The binder covered a largely helical surface of arginine–tRNA ligase from Candidatus Bathyarchaeota archaeon, where a pair of leucines and a pair of tyrosines lay among charged and polar side chains. All the structures and binding outcomes described here were computed predictions, not measurements.

Target sequence: MLNVSPLKVVNFTWDRVLNFEANSGPYIQYAYARANSILRKYGSASLPPAKPELLNHPLERRLIIELSKFPEVFQEAADQYRVESLTQYASRLAEAFNLFYDHLPVLKAEGDLKASRLWLVEGVRKVLGNCLSLMGIPTLKRM

Starting binder, a 113-residue nanobody: QVQLQESGGGLVQPGGSLRLSCAASGTTVSNYLMGWYRQAPGKERELVASISRDGEAYYAESVEGRFTISRDNVKNTLYLQMNSLKPEDTAMYYCRDWRTGSWGQGTQVTVSS

In silico complex, binder last:
């Protein structure tokens, strides 16, 4: 009774998250699909080194801050089975990414700035993918 | 499910002003990132302005200082106030709900003498 497996607890919380925030899943999936599409269009399996000092735009800084929060959010969700906070985090990250991508060129940027912005896109893809996996939502590689 | 209806476009002289409206149903304009895009003939659709869930506004460089995005949560309507209009602003203007990527039908803005 008290020995609930992590998978069982995650599934129970998952159903509750889907019911509580029914509209958040598509928003997160959409952002993930956009990030994946950008990297597919770039085409290379490896990214050049980033130069973080070039990422000075407020929308870049907002995105970096949200990305940096993931290890703490992940640990809290795993330790406390609080998938609701993971969903809120993933939604904020999705919004930060959408603002960034819509206002700032990535594939049309040049040189080290392009490489640095692609690093942010790769980070978003990895973090949102992990969030969707933990929430049991299928990832959409293309939208 | 999400339906967006733009209005308020028209013909205006250079230097003039227009206010665009986007009436939304099936979504709440304060719940998700919302935005205005425009498309001139033969060109790609481009972002004009966005408003985040917490109410922060962002603008394309070409319109910053001249356009203002806002929303009315009671009327569930997104607005774009366009001042100091230029011929280059001539385009079909669309609102967008980022939750589903839905688009409105558009409203034409024409700036000419």
């Amino acid at each position: 009774m008290l020995n609930v497996s992590p998978l069982k607890v995650v599934n129970f919380t998952w159903d509750r998250v889907l019911n509580f925030e029914a509209n958040s899943g598509p928003y997160i999936q959409y952002a993930y699909a956009r990030a994946n599409s950008i990297l597919r269009k770039y085409g290379s399996a490896s990214l050049p080194p980033a130069k973080p000092e070039l990422l000075n735009h407020p929308l870049e800084r907002r995105l970096i801050i949200e990305l940096s929060k993931f290890p703490e959010v992940f640990q809290e969700a795993a330790d406390q089975y609080r998938v609701e906070s993971l969903t809120q985090y993933a939604s904020r990250l999705a919004e930060a990414f959408n603002l960034f991508y819509d206002h700032l060129p990535v594939l049309k940027a040049e040189g080290d700035l392009k490489a640095s912005r692609l690093w942010l896109v790769e980070g978003v893809r990895k973090v949102l993918g992990n969030c969707l996996s933990l929430m049991g939502i299928p990832t959409l590689k293309r939208m | 499910q999400v339906q967006l209806q733009e209005s308020g476009g028209g013909l205006v002289q250079p230097g003039g002003s227009l206010r665009l409206s986007c009436a939304a149903s099936g979504t709440t304009v304060s719940n998700y990132l919302m935005g205005w895009y425009r498309q001139a003939p033969g060109k790609e659709r481009e972002l004009v302005a966005s408003i985040s869930r917490d109410g922060e506004a962002y603008y394309a460089e070409s319109v910053e200082g001249r356009f203002t995005i806002s929303r009315d949560n009671v009327k569930n309507t997104l607005y774009l106030q366009m001042n100091s209009l230029k011929p280059e602003d001539t385009a079909m203007y669309y609102c967008r709900d980022w939750r589903t990527g839905s688009w409105g039908q558009g409203t034409q803005v024409t700036v000419s003498s």

Residues are numbered sequentially along each chain, not by an antibody scheme. Of the nanobody's three binding loops, CDR1 began against the target's Asn23, Tyr27, Asn98 and Leu99, CDR2 stretched from Glu95 to Arg62 and His103, and CDR3 reached Tyr30, Arg34 and Asp102. Each mutant was made from the best design so far, called the template.

## Mutant 1: E56S and G101Q

Where E56S and G101Q were made, the binder's predicted affinity climbed steeply. In CDR2, Ser56 only grazed the target's Arg62, as Glu56 had, and position 101 in CDR3 had no lasting contact before or after.

The differences lay elsewhere. Among other shifts, the binder's Asp54 gained a salt bridge to Arg62, while its Tyr37 lost a hydrogen bond to the target's Asp102. Removing a nearby negative charge may have helped Asp54 into place, but neither mutation was tested alone. Both went into the template.

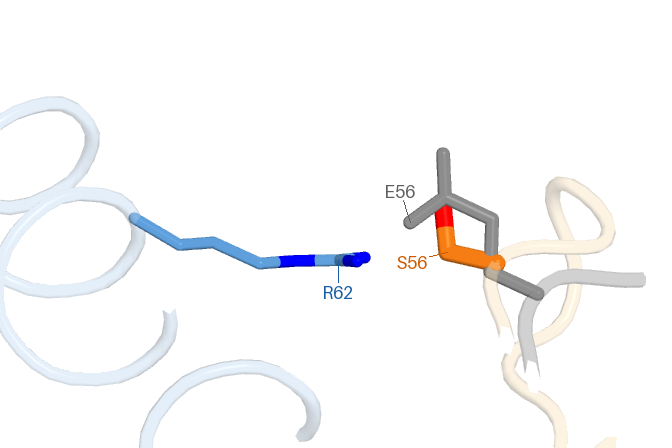
E56S beside the target's Arg62, with the old side chain in gray, the new one in orange and the target in blue. Throughout, dashed lines are the polar contacts of just the one model drawn; the description keeps to bonds found in a majority of the models.

## Mutant 2: Y58F

Per the model, binding after Y58F moved downward relative to the template. Tyr58 in CDR2 had rested against the target's Leu59, Leu99 and His103 while hydrogen bonding to Arg62. Phenylalanine touched all four but, lacking the hydroxyl, lost the hydrogen bond. That suggested packing was only part of the tyrosine's contribution, and Tyr58 stayed.

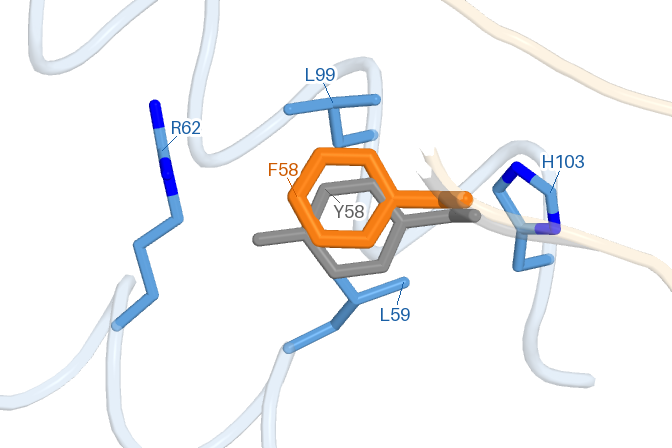
Y58F among the target's Leu59, Arg62, Leu99 and His103.

## Mutant 3: Y32G

With Y32G, the predicted interface was far worse than the template's, and the binder could no longer be placed reliably. Tyr32 in CDR1 had only brushed the target's Asn23 and Glu95 in this template, so its contacts did not explain so large a loss. Glycine may have left the loop too flexible. The mutation was discarded.

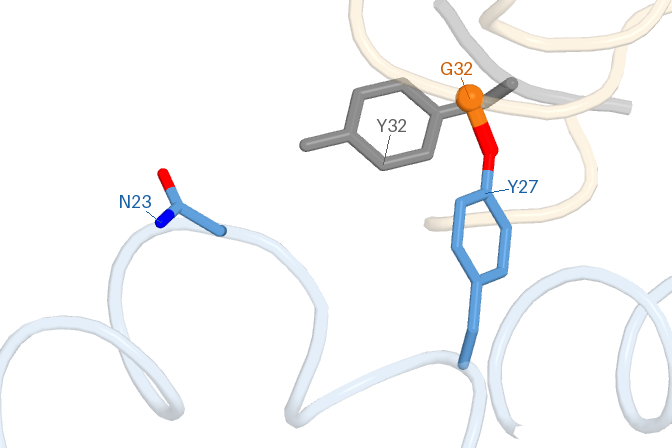
Y32G near the target's Asn23 and Tyr27.

## Mutant 4: R53S

Making R53S sent predicted binding up. Arg53 in CDR2 had formed a salt bridge with the target's Glu95 and hydrogen bonds with Ser91. Serine gave those up, kept the backbone hydrogen bond to Glu95 and added one from its hydroxyl. A short donor may have held that carboxylate at less cost than a long, flexible arginine, despite the lost charge pairing. Ser53 joined the template.

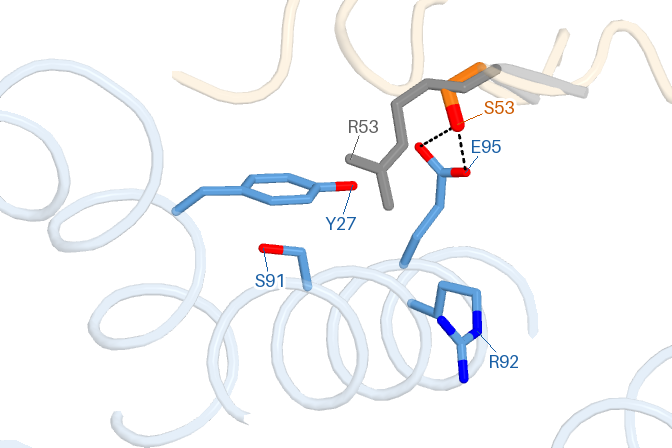
R53S with the target's Tyr27, Ser91, Arg92 and Glu95.

## Mutant 5: S52R and Y58A

The mutant carrying S52R and Y58A was one to drop, predicted to bind far worse and with no dependable placement. In CDR2, Ser52 had sat just within reach of the target's Arg62, Glu95 and Leu99. Arginine could have crowded that space, while alanine removed the ring and hydroxyl of the binder's Tyr58. Either might have caused the loss.

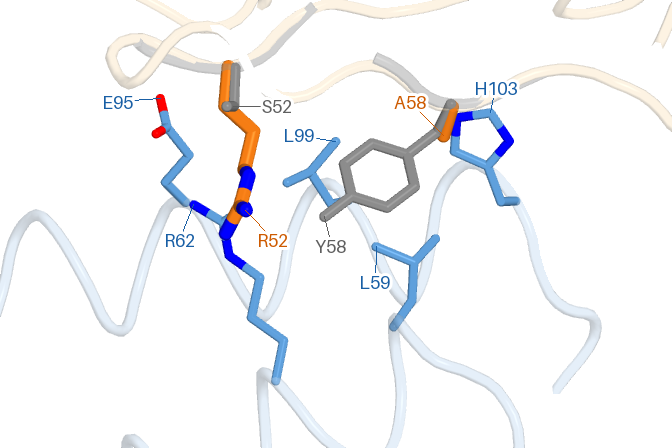
S52R and Y58A, overlaid on the template's pose, with the target's Leu59, Arg62, Glu95, Leu99 and His103.

## Mutant 6: Y32F and S50K

Where Y32F and S50K were made, predicted affinity fell sharply, and no trustworthy complex emerged. The template's Tyr32 now lay against the target's Tyr27 and hydrogen bonded to the backbone of Asn23, while Ser50 in CDR2 bonded to the target's His103. Phenylalanine lacked the hydroxyl for the first bond, and lysine was perhaps too long for the second. Their effects could not be separated, and neither was kept.

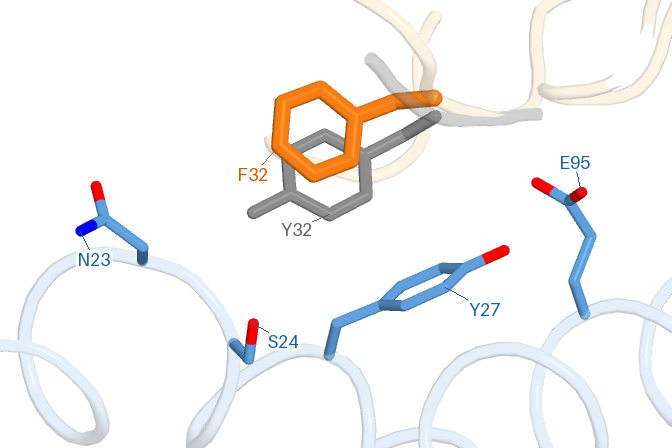
Y32F, overlaid on the template's pose, with the target's Asn23, Ser24, Tyr27 and Glu95.

## Mutant 7: Y32G

Tried on the template that now carried Ser53, Y32G moved modelled binding downward. Glycine lost the tyrosine's contacts with the target's Asn23 and Tyr27 and merely skimmed Glu95. The binder's Tyr37 regained its bond to the target's Asp102, apparently without making up the difference. Two templates had now favored tyrosine over glycine, and Tyr32 remained.

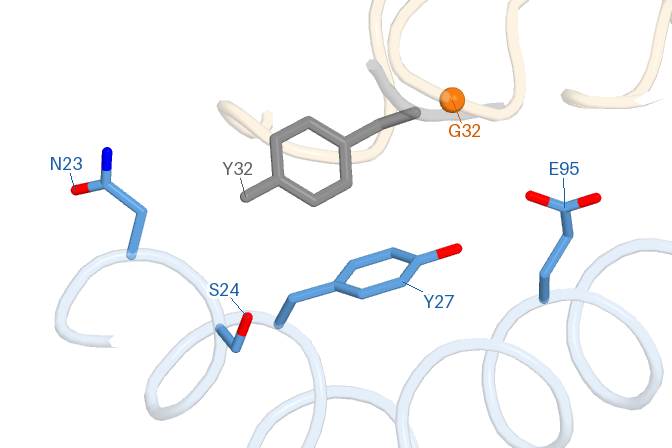
Y32G with the target's Asn23, Ser24, Tyr27 and Glu95.

## Mutant 8: N31D and S52T

With N31D and S52T, the predicted interface was about equal to the template's. Position 31 in CDR1 had no stable contact either way. Thr52, one methyl group larger than serine, settled against the target's Glu95 and Leu99, but the binder's Ser50 and Tyr58 lost their packing against His103. These and other small shifts may have cancelled out, and the template was unchanged.

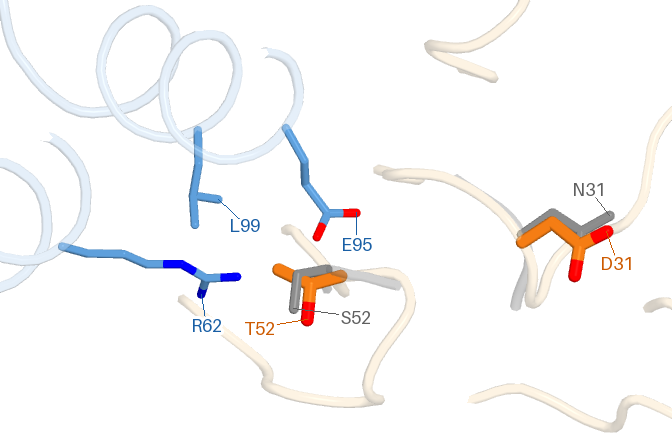
S52T and N31D, with the target's Arg62, Glu95 and Leu99.

## Mutant 9: R99M

Making R99M sent predicted binding down. Arg99 in CDR3 had no persistent contact in this template, whereas methionine lay against the target's Asn23 and Tyr27. The contacts did not explain the result, a reminder that touching more of a target is not always an advantage. Arg99 was retained.

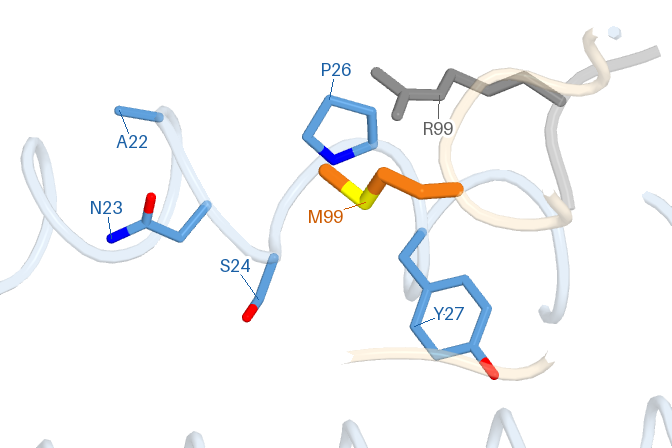
R99M, with the old binder overlaid on the new pose, near the target's Ala22, Asn23, Ser24, Pro26 and Tyr27.

## Mutant 10: S52D and S53R

The mutant with S52D and S53R was dropped, with far weaker computed binding. Arg53 recovered its old bonds to the target's Ser91 and Glu95. Asp52 formed a salt bridge with the target's Arg62, but the binder's Asp54 lost its own, and the new carboxylate sat close to the negatively charged Glu95. That repulsion plausibly added to the cost of undoing R53S.

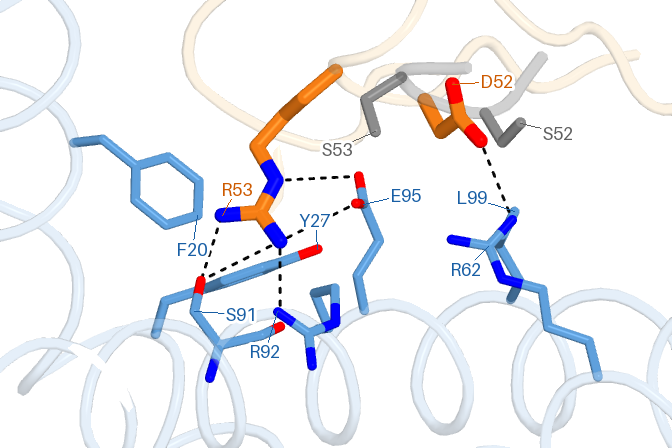
S53R and S52D amid target residues including Tyr27, Arg62, Ser91 and Glu95.

## Mutant 11: S50N

Where S50N was made, predicted affinity climbed. Ser50 had contacted only the target's His103, whereas asparagine hydrogen bonded to both His103 and Asp102 and leaned on Leu99. An amide reaches farther than a hydroxyl and has separate donor and acceptor groups, which probably suited this polar pair.

Elsewhere, the binder's Tyr32, Leu33 and Tyr37 gained hydrogen bonds to the target's Ser24, Tyr27 and Asp102 respectively, although its Trp98 lost some packing. Asn50 was carried forward.

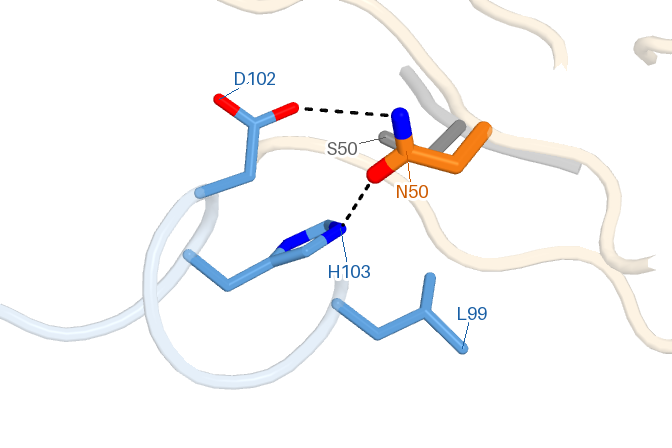
S50N beside the target's Leu99, Asp102 and His103.

## Mutant 12: S52Y

Per the model, binding after S52Y dropped far below the template's, leaving the binder's position uncertain. Serine had only lightly touched the target's Arg62, Glu95 and Leu99, but light contact need not mean spare room. An aromatic ring was probably too large for the gap, and Ser52 stayed.

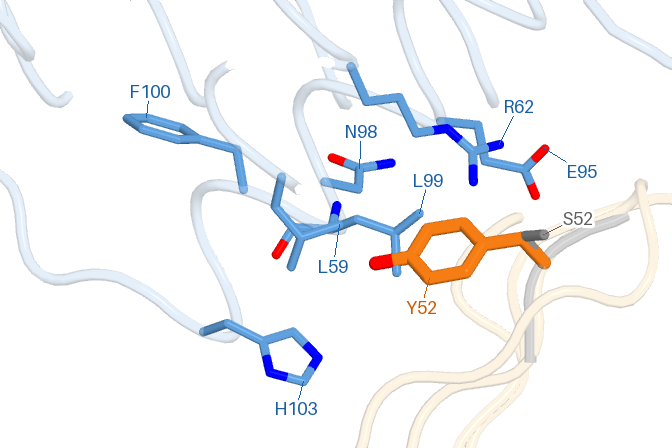
S52Y, overlaid on the template's pose, amid target residues including Arg62, Glu95 and Leu99.

## Mutant 13: L33P and Y58E

With L33P and Y58E, the predicted interface was far worse, with no convincing bound arrangement. Leu33 in CDR1 had nestled against the target's Glu95, Asn98 and Leu99, its backbone hydrogen bonding to Tyr27 and Glu95. Proline constrains the backbone and cannot donate a hydrogen bond, while glutamate at 58 would have put a charge beside the target's leucines. Either could have been responsible, and both were rejected.

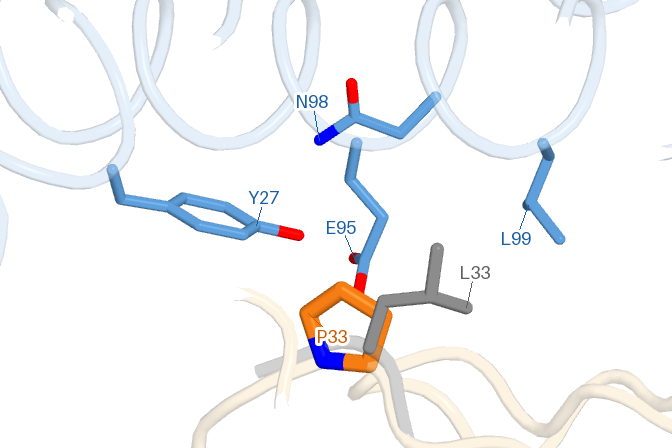
L33P, overlaid on the template's pose, with the target's Tyr27, Glu95, Asn98 and Leu99.

## Mutant 14: W98R

Making W98R sent predicted binding a long way down. Trp98 in CDR3 had covered the target's Arg34, Asn98 and Asp102. Arginine made a salt bridge to Asp102 and a hydrogen bond to Asn98, but brought its positive charge near Arg34, and the binder's Tyr37 lost hold of Asp102. A broad, neutral ring seemed better suited to this patch of mixed charges, and Trp98 was kept.

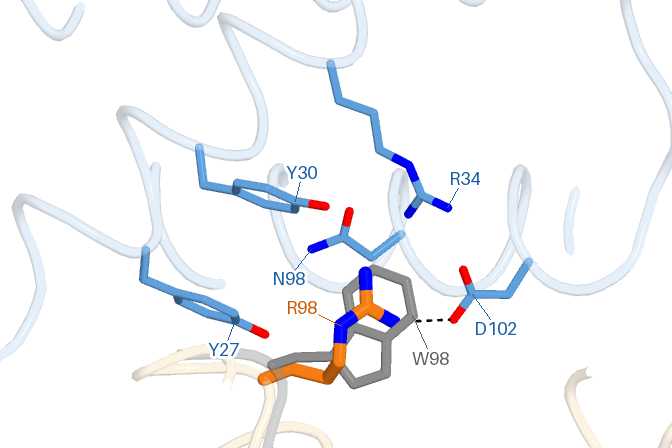
W98R with the target's Tyr27, Tyr30, Arg34, Asn98 and Asp102.

## Mutant 15: T100I

The T100I mutant was one to drop, as it was predicted to bind worse. Thr100 in CDR3 had just grazed the target's Tyr30, and isoleucine made no consistent contact. The effect may have been indirect, since the binder lost hydrogen bonds from its Tyr32 to the target's Ser24 and from its Arg99 to the backbone of Ala22.

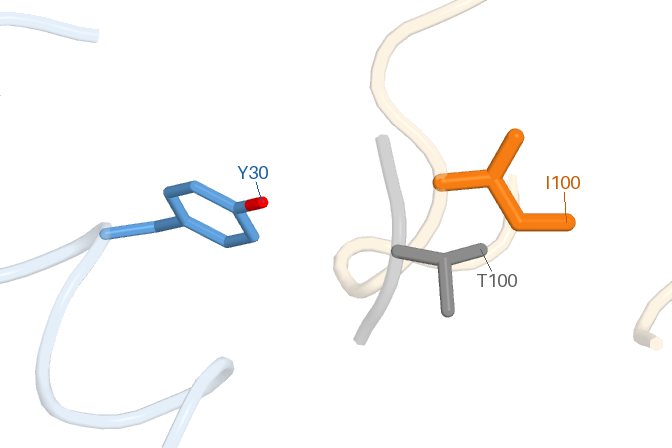
T100I near the target's Tyr30.

## Mutant 16: T28N and S52T

Where T28N and S52T were made, predicted affinity was essentially preserved. Position 28 in CDR1 had no regular partner before or after. Thr52 pressed against the target's Glu95, while a few contacts lapsed, including the salt bridge from the binder's Asp54 to Arg62. Threonine again appeared tolerable, but neither mutation was adopted.

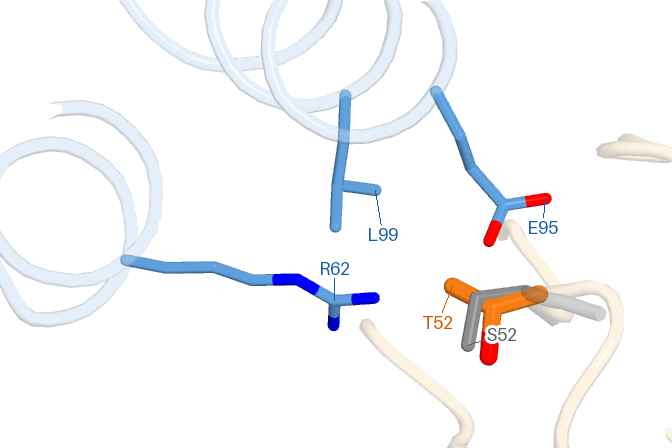
S52T with the target's Arg62, Glu95 and Leu99.

## What the target wanted

The best design was mutant 11, which carried S50N, R53S, E56S and G101Q. It was predicted to bind far better than the starting nanobody, with a confidently modelled interface.

Final sequence: QVQLQESGGGLVQPGGSLRLSCAASGTTVSNYLMGWYRQAPGKERELVANISSDGSAYYAESVEGRFTISRDNVKNTLYLQMNSLKPEDTAMYYCRDWRTQSWGQGTQVTVSS

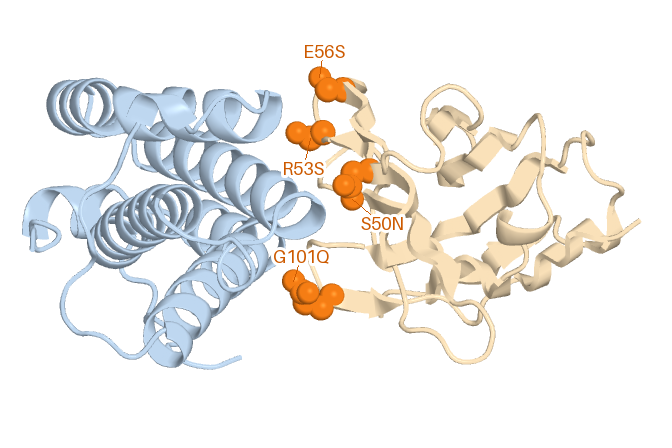
The final complex, with the target in pale blue, the binder in pale orange and the side chains that differ from the start as orange spheres.

The predictions favored large aromatic side chains at three binder positions: Tyr32 against the target's Asn23 and Tyr27, Trp98 across Arg34, Asn98 and Asp102, and Tyr58 over Leu59, Leu99 and His103, with its hydroxyl bonded to Arg62. The binder's Leu33 and Asp54, and its framework residues Tyr37 and Leu47, also formed part of the interface, though none was tested alone.

In CDR2, the predictions favored compact polar residues: Asn50 to bridge the target's Asp102 and His103, Ser53 to hold Glu95, and serine or threonine at 52. Ser56 and Gln101 were favored as a pair.

They disfavored glycine at 32, phenylalanine at 58, arginine at 98, and the hydrophobic replacements tried at 99 and 100. Bulk at 52 also fared poorly, as did charge there, though charge was only tried alongside other mutations. Both mutants that bought a salt bridge by placing a side chain near a like charge on the target were predicted to bind far worse.